A minibinder for Opisthorchis phosphoserine phosphatase

The surface this binder covers on Opisthorchis phosphoserine phosphatase is a hydrophobic groove between two beta strands, flanked by an aromatic patch and several charged loops. The structures and the effects described here all come from computation, and none has been confirmed by experiment.

Target sequence: MRGAYSILNFPSRRVHWVGKDVVQRLQNSGLHVCLVSGGFYPLVEPVAKLLNVPLENVYCNQLLFRDDGAYLGFDDTAPTCRSDGKATVVDSLIRRFQTGVIIVGDGMTDAKACPPATFFIGFGGNADRPPVRAATPYFCTTMQELLELFRSVGLVL

Starting binder, 71 residues: MVVLIDFYPRKYYLEIKFNPENMNEEAIMFIKDFKAIYADDDDVNIEVDVYKDDDGNYVLRIYVKRKDDDD

The binder's first strand lies in the groove, pairing with the backbone of target H32 to V36 on one side and G100 to V104 on the other. Its helix covers target F40, Y71 and F74, and its acidic tail reaches target R129. Each candidate carries mutations in the binder and is compared with the running best, initially this starting design.

The way I see it, Y12H+Y13R is a predicted loss for binding. On the binder's second strand, Y12 rests against target L43 while Y13 grazes target L8 and N9. The mutant cannot be placed reliably, so I can only suspect that the more polar pair suits this surface less well.

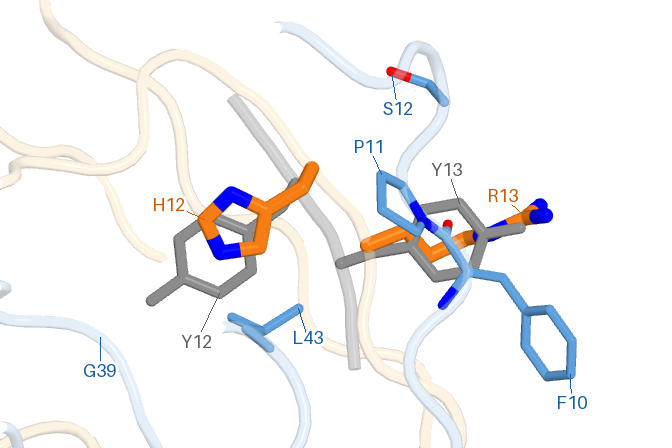
Y12H+Y13R laid onto the earlier pose near target F10, P11 and L43, with old side chains gray, new ones orange and target residues blue. These views use one predicted model apiece and draw its polar contacts as dashes; the text follows the consensus of the predictions, so the two can differ.

It seems that Y13V, placed in the running best, is inconsequential for predicted binding. Valine skims target I7, L8 and N9 as lightly as tyrosine skims the latter two, suggesting the ring contributes little. The starting design stays.

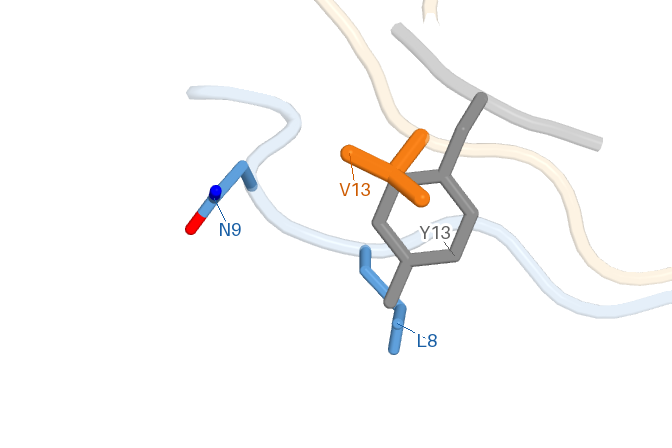
Y13V near target L8 and N9, with the old binder laid onto the new pose.

I'd flag Y12F+D68P as probably tighter than the running best in the prediction. Binder F12 keeps the contact with target L43 without a hydroxyl, which may suit that nonpolar neighbor. In the tail, proline gives up a salt bridge to target R129 and only brushes it and A127. Neither mutation is isolated, and both carry forward.

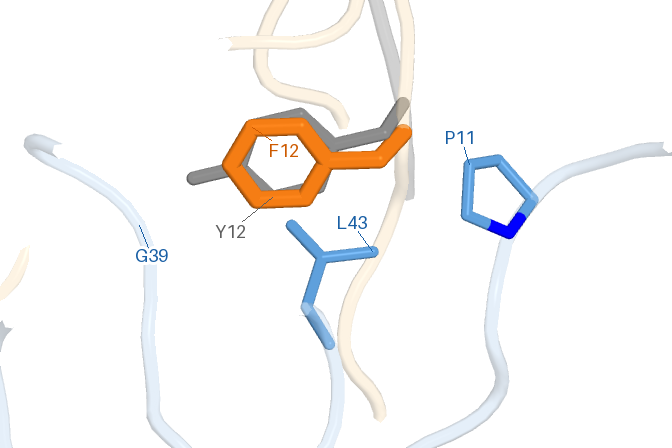
Y12F near target P11, G39 and L43.

As I read it, F30I is a predicted gain, and it is kept. Both side chains lean from the helix onto target Y71, while binder L14 shifts from target F40 to Y5 and L63. The smaller residue may let its neighbors settle better.

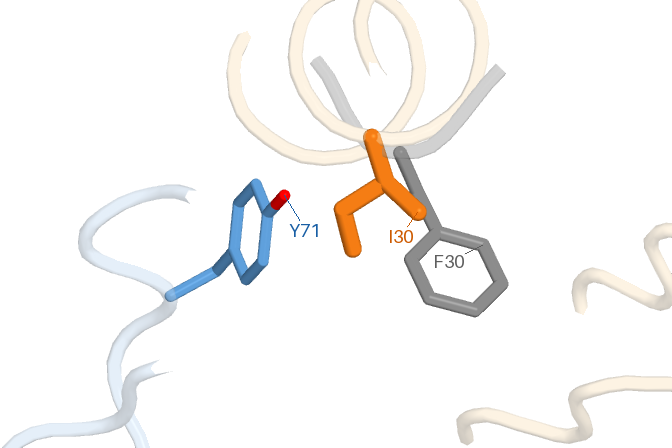
F30I beside target Y71.

It appears that K11L+I37V is unfavorable to modelled binding. On the second strand, K11 packs against target F10 and pairs with its backbone, whereas leucine merely grazes target P11. In the helix, the shorter valine keeps target F40 and F74 but loses C81. Either loss could matter, and the pair is dropped.

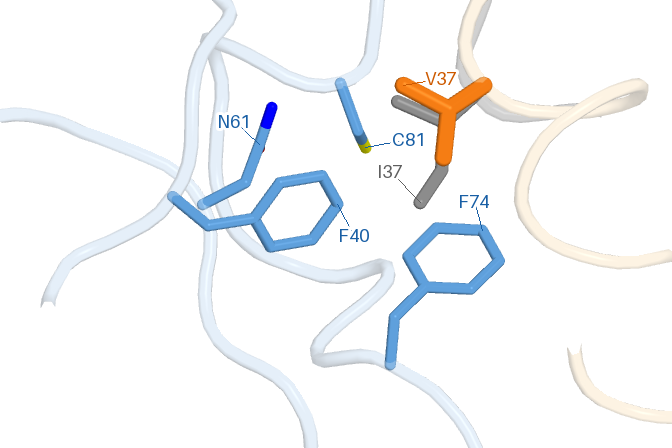
I37V among target F40, N61, F74 and C81.

I'd mark Y63W as probably indistinguishable from the running best in predicted binding. The fourth-strand tyrosine touches target F10, while tryptophan finds no lasting partner, so that contact looks dispensable. Tyrosine stays.

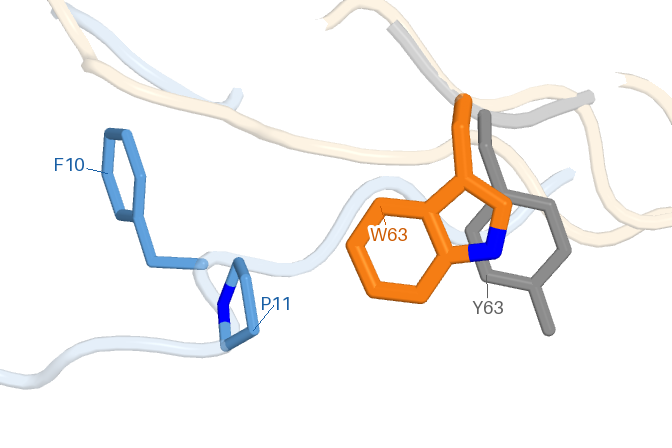
Y63W near target F10 and P11.

To my eye, L4F+Y13V is a large predicted loss. Binder L4 sits in the groove among target V36, L93, I103 and their neighbors; phenylalanine keeps these and adds V90. Binder V13 retains its backbone pairing with target L8 but no longer packs against it. Since Y13V is neutral in the starting design, I suspect the ring crowds the groove, though the contacts alone don't show this.

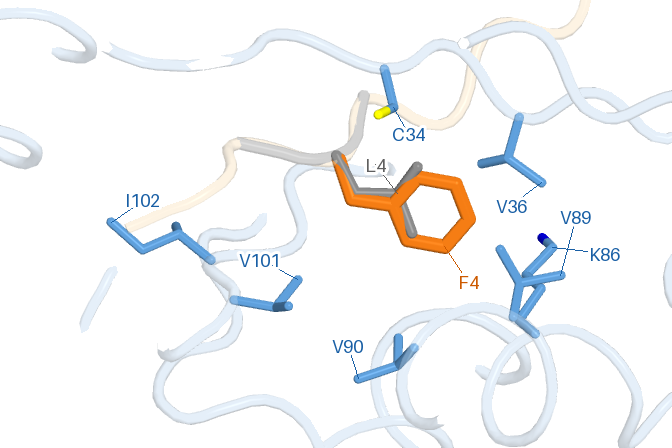
L4F among target C34, V36, V89 and V90.

It seems that P9R is strongly unfavorable to predicted binding. Proline, in the loop after the first strand, lies against target L43; arginine meets target N9 instead. A long, charged side chain is plausibly a poor substitute at this hydrophobic spot.

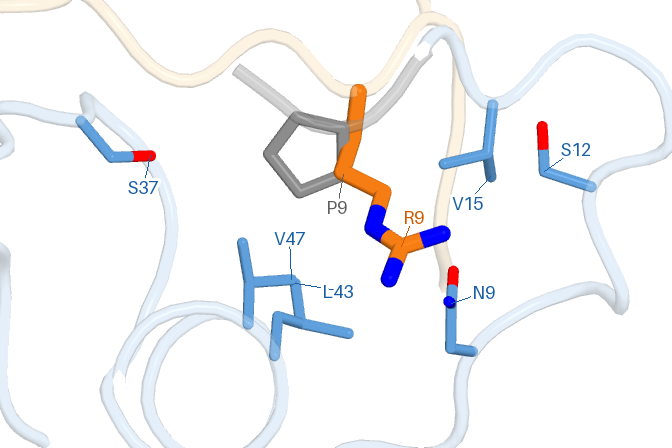
P9R near target N9, V15 and L43.

I'd flag L4F+F7E as probably far looser than the running best, as modelled. Binder F4 again adds target V90. Just past the strand, E7 preserves the backbone hydrogen bonds to target V36 and S37 but loses the ring's packing against target H16 and V47. Charge there may be costly, but its effect cannot be separated from that of L4F.

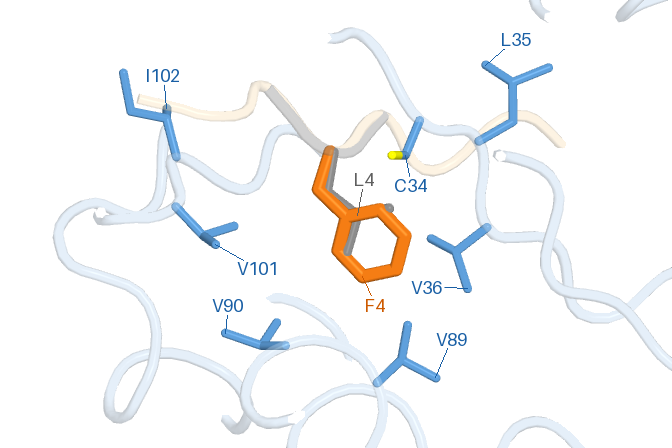
L4F among target C34, L35, V36 and V90.

The way I see it, P9L is a non-event for predicted binding, and proline stays. Leucine holds on to target L43 and also reaches V15. Set beside arginine, this suggests that nonpolar character matters more here than proline's rigidity.

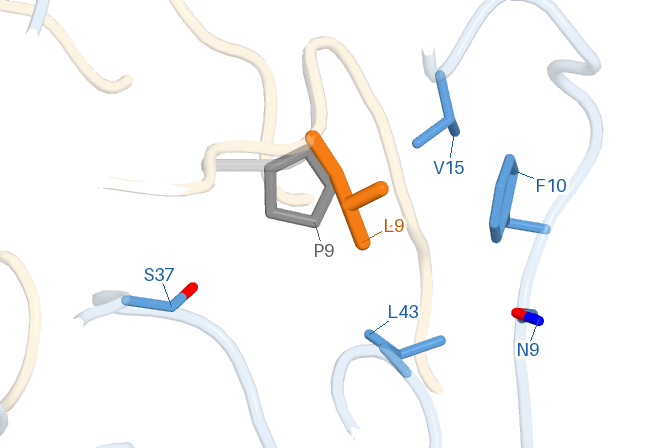
P9L near target V15, S37 and L43.

It appears that F7Y+N19L makes little difference to computed binding, so it is not kept. Tyrosine retains the backbone bonds and target V47, trading target H16 for V44, so a similar ring seems acceptable. Binder loop position 19 hardly reaches target M1 with either side chain.

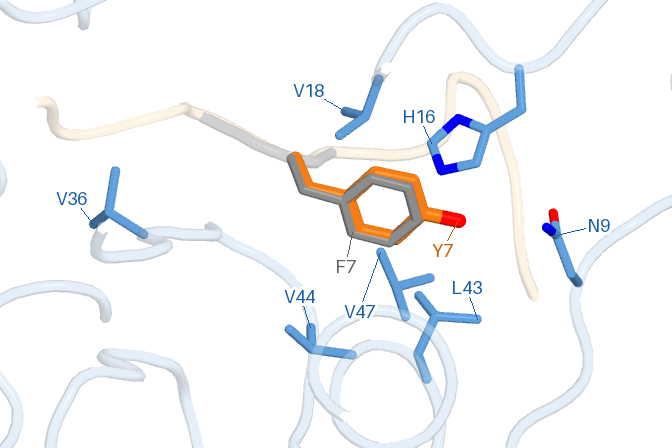
F7Y near target H16, V36, V44 and V47.

I'd mark L4I+F7K as probably much looser in the prediction. The original residues both pack against the target and bond to its backbone, while the mutant has no dependable placement. Branching close to the backbone at position 4 or charge at position 7 could be responsible.

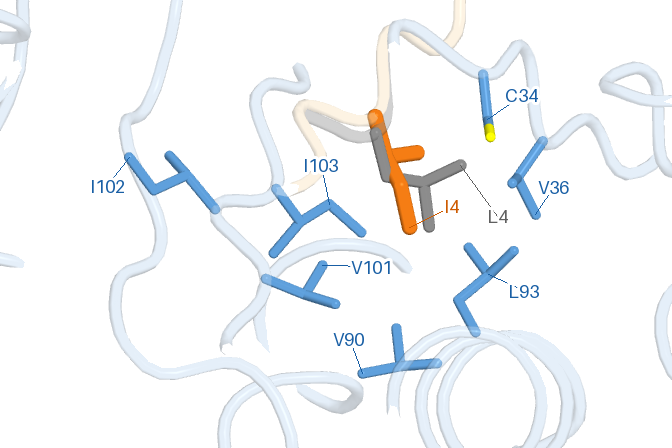
L4I among target C34, V36, L93 and I103.

As I read it, I5M leaves predicted binding about where it is. This first-strand position keeps its backbone pairing with target C34 and V36, while its side chain moves from target W17 and V33 to L35. Another hydrophobic shape apparently fits, but isoleucine stays.

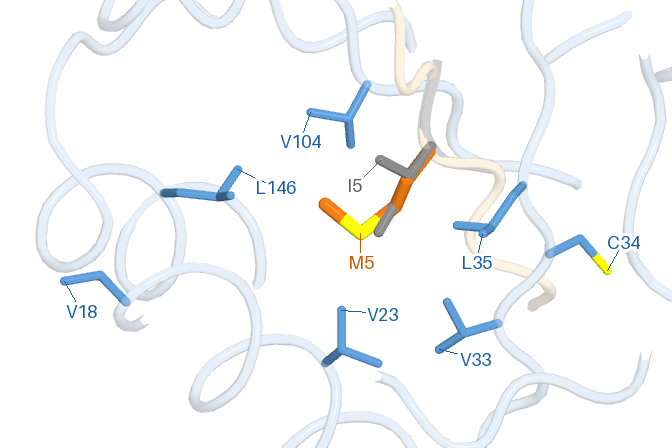
I5M near target V33, C34 and L35.

It seems that F34S, placed in the running best, is unfavorable to predicted binding. Phenylalanine extends from the helix to target F40 and L63, whereas small, polar serine makes no consistent contact. It probably leaves a hydrophobic gap, and binder Y13 also loses its backbone pairing with target L8.

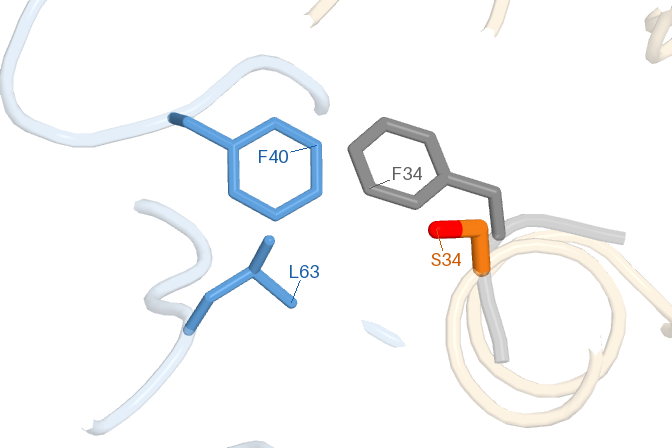
F34S near target F40 and L63.

I'd flag Y13W as probably level with the running best in modelled binding. Tryptophan shifts the backbone pairing from target L8 to N9 and lies along N9, F10 and P11. Neighboring contacts are both gained and lost, perhaps cancelling out, and tyrosine stays.

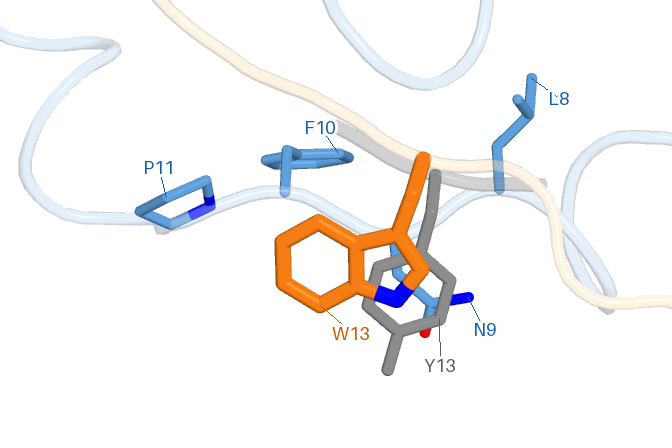
Y13W beside target L8, N9, F10 and P11.

To my eye, V3E+E26D is a large loss for predicted binding. Binder V3 nestles against target L26 and F150 and pairs with H32 and C34; glutamate holds none of these, and the binder sits differently. In the helix, E26 hydrogen-bonds to the backbone of target Y71, while aspartate only packs against that residue. Charge in the groove is my likelier suspect, though neither mutation is tested alone.

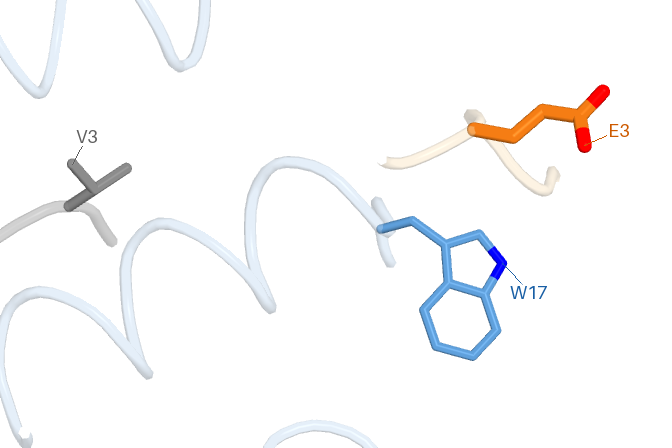
V3E near target W17, with the old binder laid onto the new pose.

It appears that Y8F+D70S is favorable to predicted binding, and both mutations are kept. Binder Y8 rests on target G38; phenylalanine covers G39 too, and its backbone hydrogen-bonds to target N126. In the tail, D70 has no stable partner, serine just brushes target P130, and binder D69 gains a bond to the backbone of target D128. Closer ring packing or a less acidic tail could explain the gain.

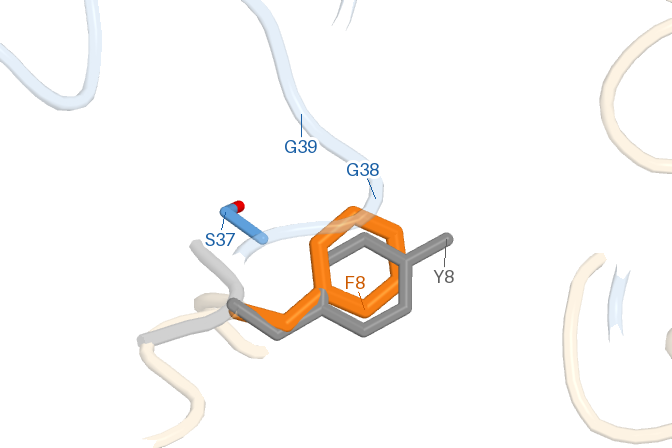
Y8F beside target S37, G38 and G39.

The best design overall is therefore Y8F+Y12F+F30I+D68P+D70S, with a confidently modelled interface and far better predicted binding than the start.

Final sequence: MVVLIDFFPRKFYLEIKFNPENMNEEAIMIIKDFKAIYADDDDVNIEVDVYKDDDGNYVLRIYVKRKPDSD

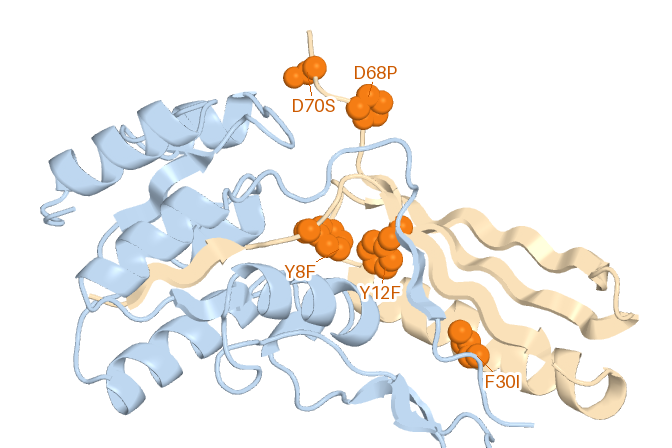
The final complex, with the target pale blue, the binder pale orange and side chains that differ from the start as orange spheres.

Against this target, the predictions favor a hydrophobic first strand paired on both sides, with valine at binder position 3, leucine at 4 and isoleucine or methionine at 5. The following loop does best with an aromatic ring at 7 and proline or leucine at 9. Phenylalanines at 8 and 12 appear to suit target G38, G39 and L43, though each arrives with a tail mutation. Over the aromatic patch, the favored helix has isoleucine at 30 and phenylalanine at 34, and probably isoleucine at 37. The tail keeps a salt bridge from binder D69 to target R129, while binder positions 13, 19 and 63 look tolerant. The predictions argue against arginine at 9 and serine at 34 and, on the less certain evidence of paired mutations, against reshaping position 4 or putting charge at 3 or 7.